User: The target is a CRISPR-associated protein from Thermonema.

Target sequence: MSGQVYKKCLINLSNHPFEGWGEAQKQAAIREFGAVEDLPFPEIPPQWGIEEVNRLAEEMTQQIVERQPLALHLAGEFTFCYQLVKRLEAAGIRCVVATSRRMVQQLADNRKEVRFEFVRFRDYYSLK

Starting binder sequence: EPFNPEDLTEQEFNWYQAWKAANGVEDEDDEEVEAEFSAALKAYNDGEITALAMMDMIAARLQ

Structure prediction before any mutation:
């Protein structure tokens, strides 16, 4: 009982660990959520059908609900993310994704450079 | 203005690939499919629809 230290945080369920985030995104996450804990995005084998995807989404939902995070940052393979998002909405867990602004700079020789600058964490859905 | 998949973020690109698969055009360009996706993506990025609503639209076509 007293051995469990539970700090509310943003859980990062994506293929991009927190340490690799850009500084603006890191600071925004710390400001809004206090801390970030990585949860590696699971492998979704291409041979899986919906039954396997649903089973994993159910297992992940249970783990996330038990941890009671402030929010989940979610990005990755569509079929798994969709099944997970639906379950987390029903469970009342806030889900977000980082957004960015596309920045284009025209270079010499008809080349262009495209960059993405972090803007905010956007909700997947509204909770009351 | 012109749709270009190279300009999509990773999340937007993942959605675009799912959208094409759901419309049966994984391996080819389809002007109507691109236009429909571009309009939905703009609505999402302008805050007119939620990310979940966008995903619902994609998932509905996978049936």
């Amino acid at each position: 009982m007293s051995g469990q230290v539970y700090k509310k945080c943003l859980i990062n369920l994506s293929n991009h660990p927190f340490e690799g985030w850009g500084e603006a995104q890191k600071q925004a996450a710390i400001r809004e959520f206090g801390a970030v804990e990585d949860l590696p995005f699971p492998e979704i084998p291409p041979q899986w059908g919906i039954e396997e995807v649903n089973r994993l989404a159910e297992e992940m939902t249970q783990q996330i609900v038990e941890r009671q995070p402030l929010a989940l940052h979610l990005a990755g393979e569509f079929t798994f993310c969709y099944q997970l998002v639906k379950r987390l909405e029903a469970a009342g867990i806030r889900c977000v994704v980082a957004t960015s602004r596309r920045m284009v700079q025209q270079l010499a020789d008809n080349r262009k450079e495209v960059r993405f600058e972090f803007v905010r964490f956007r909700d997947y859905y509204s909770l009351k | 203005e012109p749709f270009n998949p190279e300009d999509l973020t990773e999340q937007e690109f993942n959605w675009y690939q799912a959208w094409k698969a759901a419309n049966g055009v994984e391996d080819e360009d389809d002007e109507e499919v691109e236009a429909e996706f571009s309009a939905a993506l703009k609505a999402y990025n302008d805050g007119e629809i939620t990310a979940l609503a966008m995903m619902d639209m994609i998932a509905a076509r996978l049936q």

Advisor: All structures and mutation effects discussed here come from computational prediction, not measurement.

User: What does Leu8Phe/Asn45Gln/Asp56Val do to the binder? Leu8 grazes target Phe116 and Asn45 grazes target Arg122, while Asp56, in helix 3, forms a hydrogen bond with target Tyr82 and a salt bridge with target Lys86.

Advisor: Computed binding goes down. Phe8 and Gln45 remain marginal, and Val56 only brushes Tyr82. Losing both polar links is a plausible cause, though the mutations are not separated here.

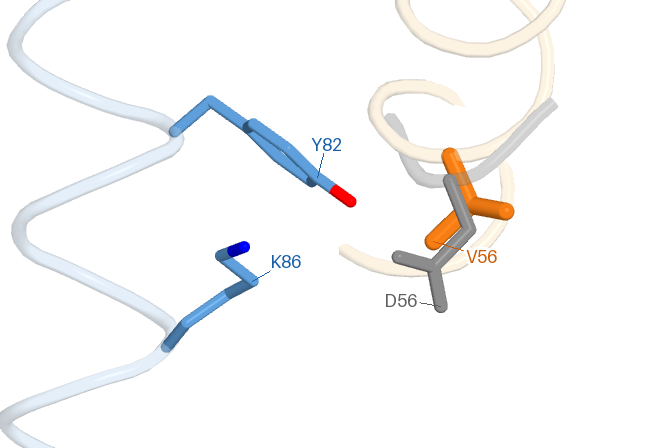
Asp56Val beside target Tyr82 and Lys86, with the old side chain gray, the new one orange and target residues blue. The close-ups each come from a single predicted structure, whose polar contacts are dashed; the description keeps to bonds found in a majority of the models.

User: What about Met55Tyr? This helix 3 methionine nestles among target Phe78, Cys81, Tyr82 and Tyr124.

Advisor: It is predicted to be strongly deleterious, leaving no reliable binding arrangement. A rigid ring with a polar tip probably cannot fit where the slender, flexible methionine does.

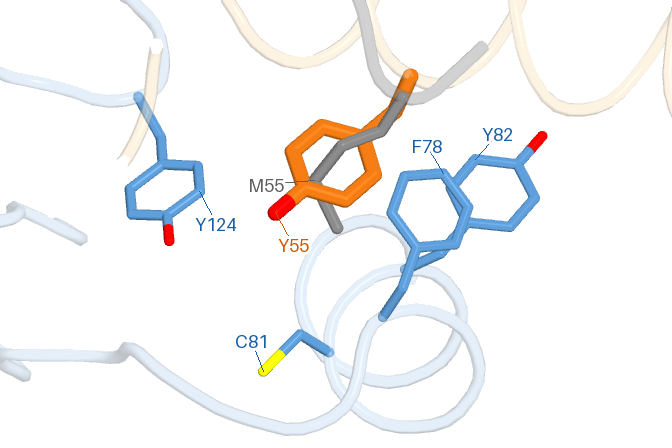
Met55Tyr with target Phe78, Cys81, Tyr82 and Tyr124.

User: And Pro2Lys/Glu6Asp/Ala40Ile? The first two sit in the opening loop and the third in helix 2, all without lasting target contact.

Advisor: The modelled interface improves, and this design becomes the parent sequence. The new residues make no lasting contact either. Elsewhere, binder Leu52 gains contact with target Tyr82, while binder Asp7 and Gln11 lose polar links to target Lys112 and Tyr124, respectively. These shifts do not clearly explain the gain.

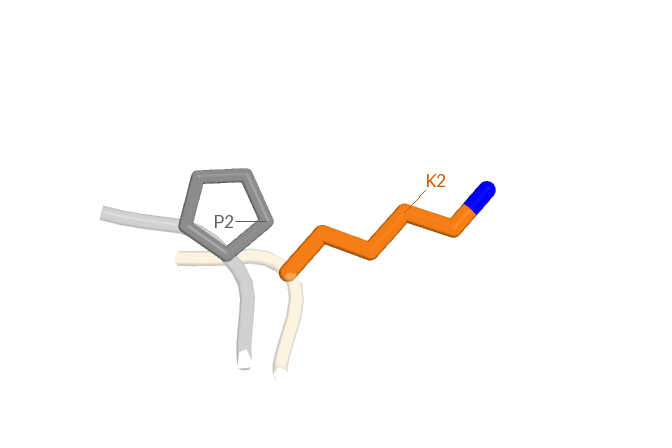
Pro2Lys, with no target residue close enough to draw.

User: How does Asp7Asn/Tyr44Gln/Met55Glu fare? Asp7 touches target Arg102, Tyr44 lies against target Arg122 and hydrogen-bonds to it, and Met55 fills its aromatic pocket.

Advisor: The predicted loss is large, and the binder's placement becomes uncertain. Burying a charge at position 55 is the likeliest problem, though the other mutations may contribute.

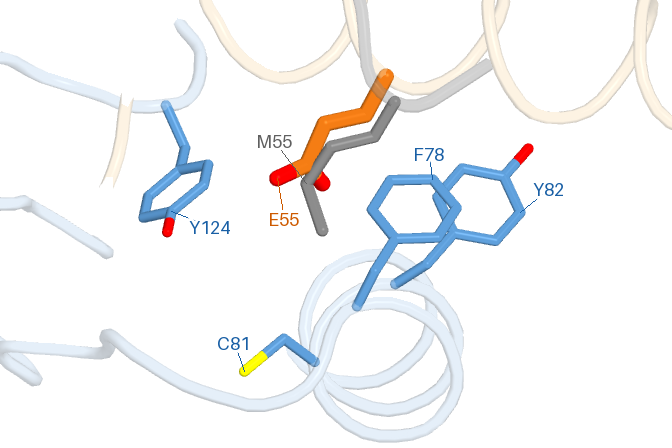
Met55Glu with target Phe78, Cys81, Tyr82 and Tyr124.

User: What happens with Glu10Ser/Met55Ile/Ala59Tyr? Besides Met55's pocket, this involves Glu10's hydrogen bond to target His16 and Ala59's contact with target Tyr82.

Advisor: The modelled interface deteriorates sharply, with no dependable pose. Serine may be too short for His16, branched isoleucine may fit poorly, and tyrosine may crowd position 59.

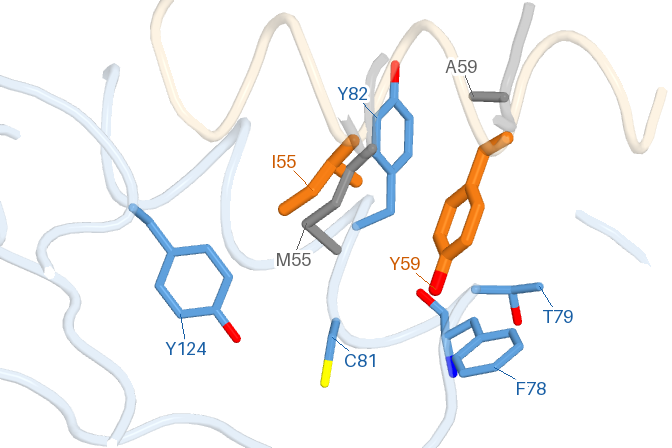
Met55Ile and Ala59Tyr near target Phe78, Tyr82 and Tyr124.

User: What of Lys2Glu/Gln11Glu/Asp56Glu? Lys2 is off the interface, Gln11 in helix 1 touches target Val97, and Asp56 hydrogen-bonds to target Tyr82.

Advisor: The combination is predicted to be deleterious. Glu2 stays clear, Glu11 touches target Ala75 and Val97, and Glu56 meets Tyr82 without the hydrogen bond. The longer acid may misalign that bond, and a charge may suit the nonpolar patch poorly.

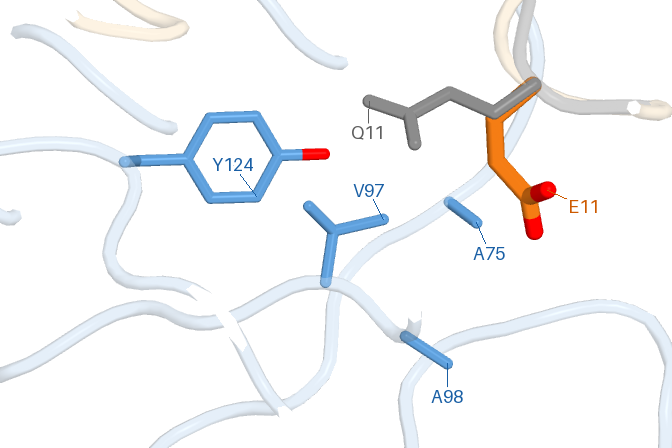
Gln11Glu near target Ala75, Val97, Ala98 and Tyr124.

User: And Glu10Ser/Met55Val/Ala59Trp? The original residues meet target His16, the aromatic pocket and target Tyr82, respectively.

Advisor: Computed binding drops steeply, and no trustworthy pose emerges. Valine probably underfills the pocket while tryptophan crowds its edge, but the shortened residue 10 could matter too.

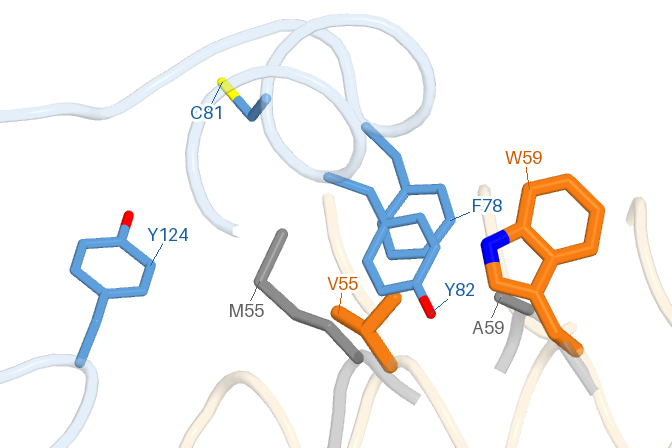
Met55Val and Ala59Trp laid onto the parent's pose, near target Phe78, Cys81, Tyr82 and Tyr124.

User: What does Met54Leu do? Met54 is in helix 3, without steady target contact.

Advisor: It is predicted to be neutral, and the parent sequence stays. Leu54 also avoids the target, which probably explains the tolerance, although binder Asn45 loses a hydrogen bond to target Arg122.

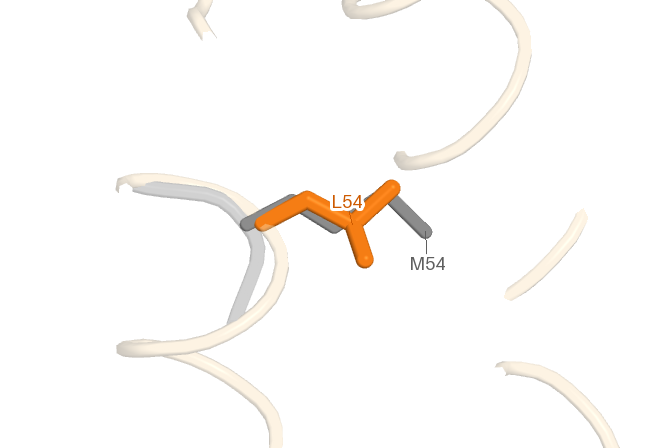
Met54Leu, with no target residue close enough to draw.

User: How about Leu52Phe/Leu62Glu, both in helix 3? Leu52 touches target Tyr82, Val85 and Tyr125 and makes a backbone hydrogen bond with target Tyr124. Leu62 skims target Phe78.

Advisor: The result is a predicted loss. Phe52 keeps those contacts and adds target Lys86 and Glu89, while Glu62 loses touch. The ring may be too bulky, or the charge unwelcome near Phe78.

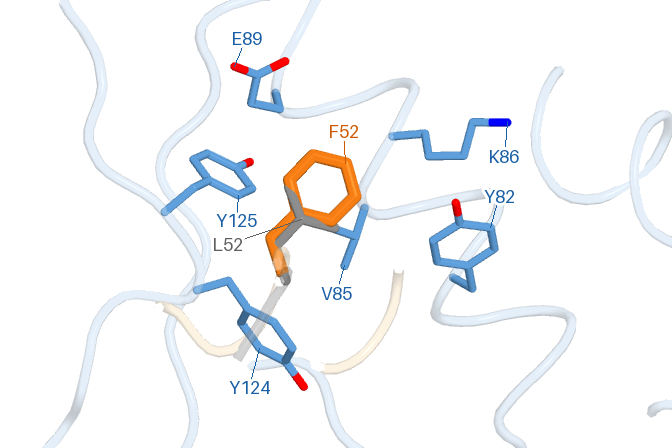
Leu52Phe with target Tyr82, Val85, Lys86, Glu89, Tyr124 and Tyr125.

User: What about Asp56Val alone? In this parent sequence, Asp56 rests against target Tyr82 and hydrogen-bonds to it.

Advisor: It is predicted to be very damaging. Valine still touches Tyr82 but cannot accept a hydrogen bond, suggesting that this polar link matters. Valine is also a poorer fit for helices than many residues.

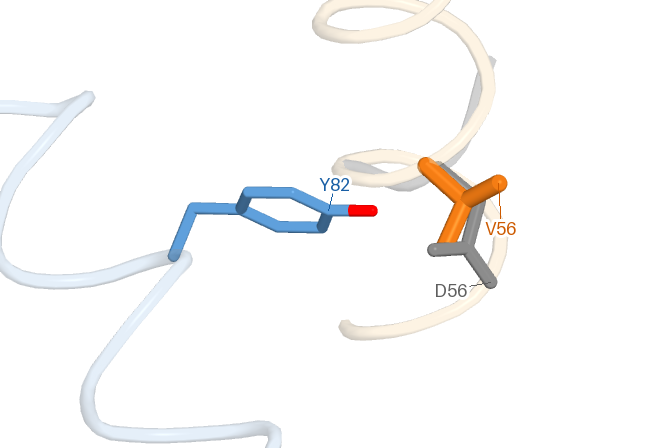
Asp56Val beside target Tyr82.

User: And Thr9Asp? Thr9, in the loop before helix 1, leans on target Phe116.

Advisor: Computed binding goes up, and the mutation joins the parent sequence. Asp9 contacts target Ser100 and hydrogen-bonds to its backbone. A carboxylate is a good acceptor, so it probably anchors the loop to this target strand.

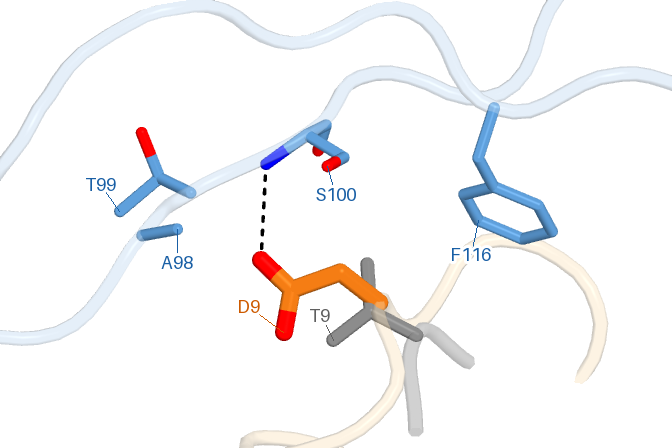
Thr9Asp near target Ala98, Thr99, Ser100 and Phe116.

User: What follows from Ala51Asn/Leu52His/Ala59Gly? Ala51 and Leu52 both form backbone hydrogen bonds with target Tyr124, Leu52 covers the patch around target Val85, and Ala59 touches target Phe78 and Tyr82.

Advisor: There is a large predicted loss, with the pose left unresolved. Polar side chains probably suit these close nonpolar contacts badly, and glycine may loosen helix 3.

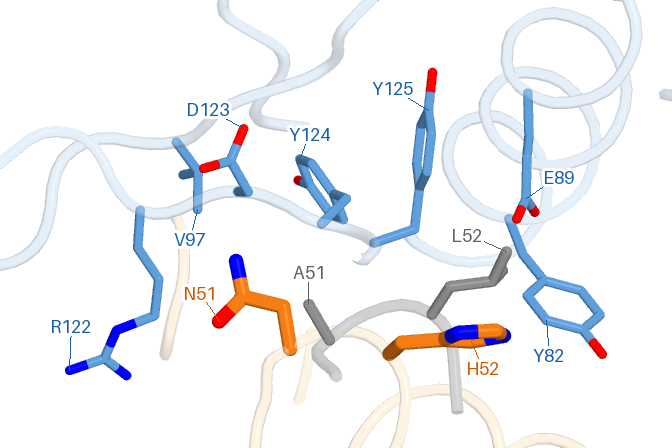
Leu52His and Ala51Asn near target Tyr82, Tyr124 and Tyr125.

User: How does Gln17Lys/Leu62Met do? Gln17, in helix 1, has no persistent target contact, while Leu62 lies against target Phe78.

Advisor: The pair is predicted to be beneficial, and both are carried forward. Lys17 stays off the interface and Met62 keeps the Phe78 contact. Flexible methionine may settle better against the ring, but neither mutation can be credited alone.

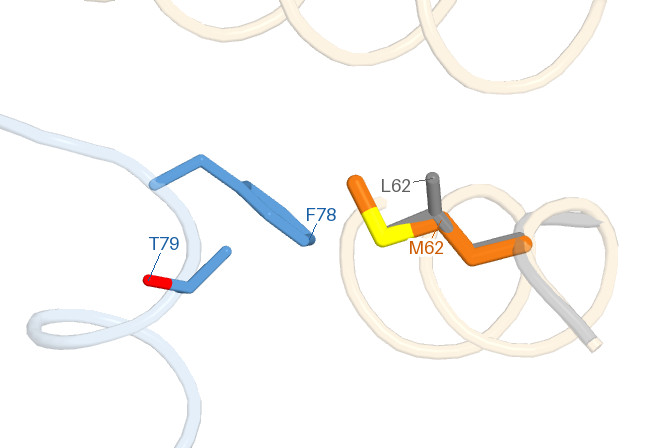
Leu62Met near target Phe78 and Thr79.

User: What about Asp9Ser/Gln11Ile/Met55Leu? Asp9 bonds to the target's Ser100 backbone, Gln11 bonds to its Gly76 backbone and touches its Ala75 and Val97, and Met55 occupies the pocket.

Advisor: Computed binding falls a long way. Ser9 retains only target Phe116, Ile11 keeps just the nonpolar contacts, and Leu55 misses target Cys81. Binder Asn14 also loses its bond to Gly76. Lost backbone anchors and a less complete pocket fit probably add up.

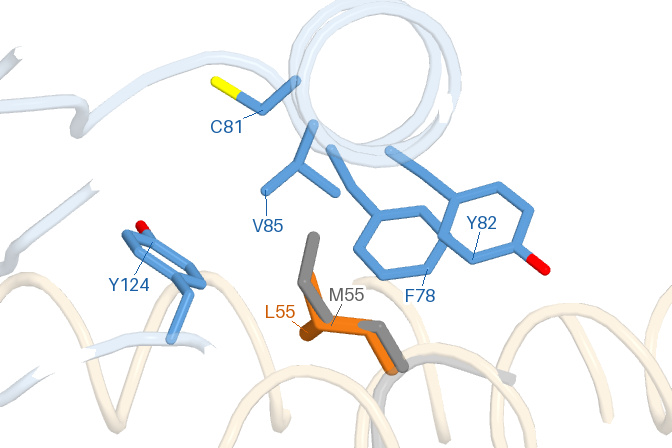
Met55Leu with target Phe78, Cys81, Tyr82, Val85 and Tyr124.

User: And Leu8Trp/Tyr44Gln/Asp56Ser? Leu8 brushes target Phe116, Tyr44 engages target Arg122, and Asp56 links to target Tyr82 and Lys86.

Advisor: The modelled interface deteriorates markedly. Trp8 remains peripheral, and Gln44 and Ser56 preserve the hydrogen bonds, but the Lys86 salt bridge disappears, as do the binder's bonds to target Gly76. The missing charge at 56 or ring at 44 may be responsible.

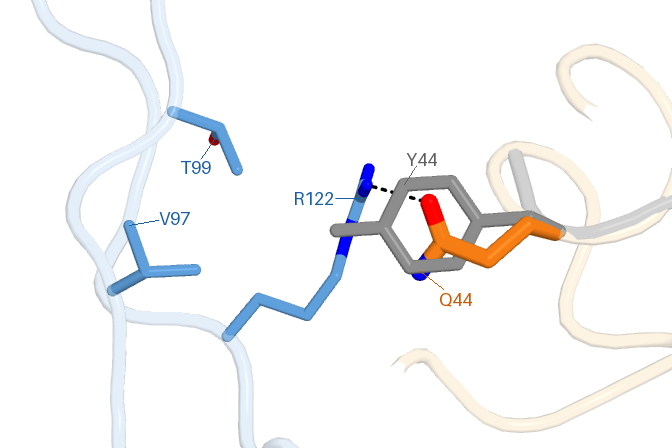
Tyr44Gln near target Val97, Thr99 and Arg122.

User: What does Asn45Ser/Ala51Arg do? Asn45, in helix 2, hydrogen-bonds to target Arg122, and Ala51 starts helix 3 against target Tyr124.

Advisor: It is predicted to be damaging. Ser45 hardly reaches Arg122. Arg51 touches target Val97 and hydrogen-bonds to Tyr124, but its backbone-to-backbone bond is gone, and binder Asp9 lets go of target Ser100. The long arginine may shift the binder.

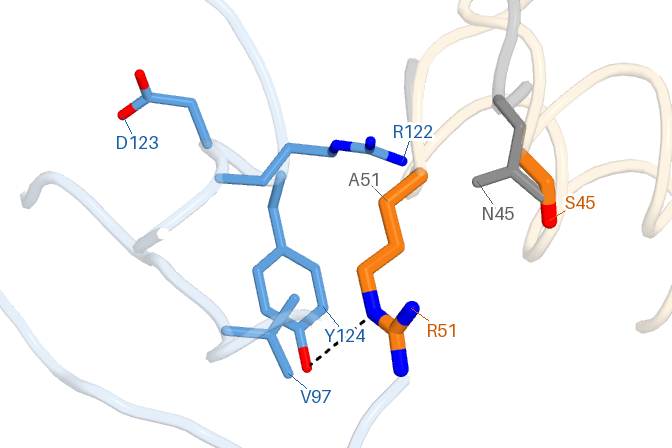
Ala51Arg and Asn45Ser near target Val97, Arg122, Asp123 and Tyr124.

User: What of Asn45Tyr/Leu52Glu/Ala59Val? Asn45 bonds to target Arg122, Leu52 lies on the patch around target Val85, and Ala59 meets target Phe78 and Tyr82.

Advisor: Computed binding goes down heavily, and the pose is unreliable. A charge on the nonpolar patch is a likely cause, though added bulk at 45 and 59 may contribute.

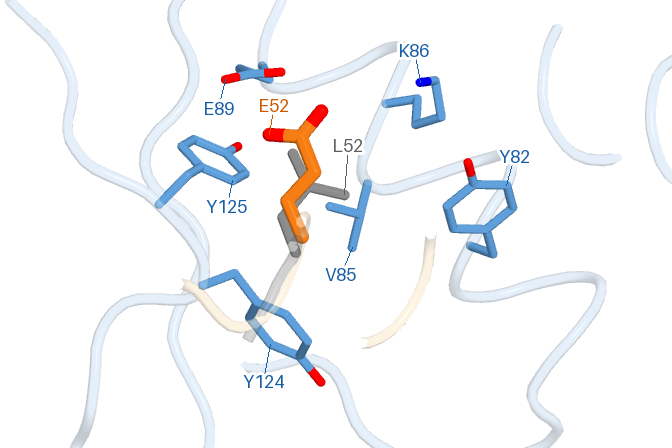
Leu52Glu laid onto the parent's pose, near target Tyr82, Val85, Glu89 and Tyr125.

User: And Ala51Phe? Ala51 sits against target Tyr124, sharing a backbone hydrogen bond.

Advisor: This is predicted to be severely deleterious, with no settled pose. The backbones approach closely here, probably leaving too little room for a ring.

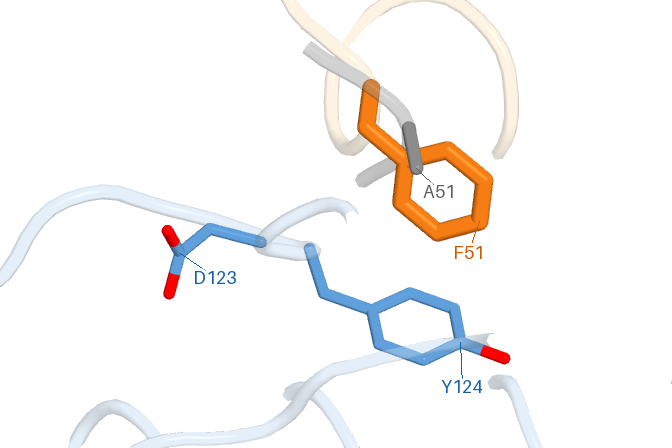
Ala51Phe beside target Asp123 and Tyr124.

User: Which design is best overall, and what does this target want?

Advisor: The best carries Pro2Lys/Glu6Asp/Thr9Asp/Gln17Lys/Ala40Ile/Leu62Met. Its interface is confidently modelled, and its predicted binding is far better than the starting design's.

Final sequence: EKFNPDDLDEQEFNWYKAWKAANGVEDEDDEEVEAEFSAILKAYNDGEITALAMMDMIAARMQ

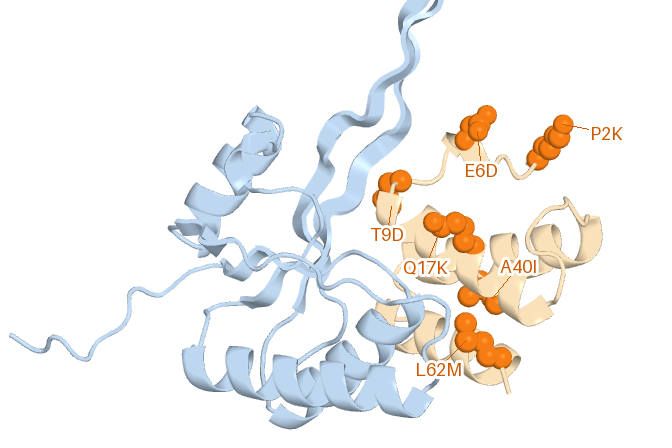
The final complex, with the target pale blue, the binder pale orange and side chains that differ from the start as orange spheres.

The predictions favor a closely fitted, largely nonpolar helix 3. Binder Met55 fills the pocket of target Phe78, Cys81, Tyr82 and Tyr124, with Leu52 beside it. Small alanines suit binder positions 51 and 59, and binder Trp15, Ala18, Ile58 and Met62 surround target Phe78.

Around this core, they favor precise polar links from the binder: Asp56 to target Tyr82 and Lys86, Asp9 to the target's Ser100 backbone, Glu10 to target His16, Gln11 and Asn14 to the target's Gly76 backbone, and Tyr44 and Asn45 to target Arg122.

They disfavor bulk at binder position 51, a ring at 55 and valine at 56. With less certainty, because the mutations come in groups, they also argue against other replacements for Met55, polar residues at 52 and larger side chains at 59.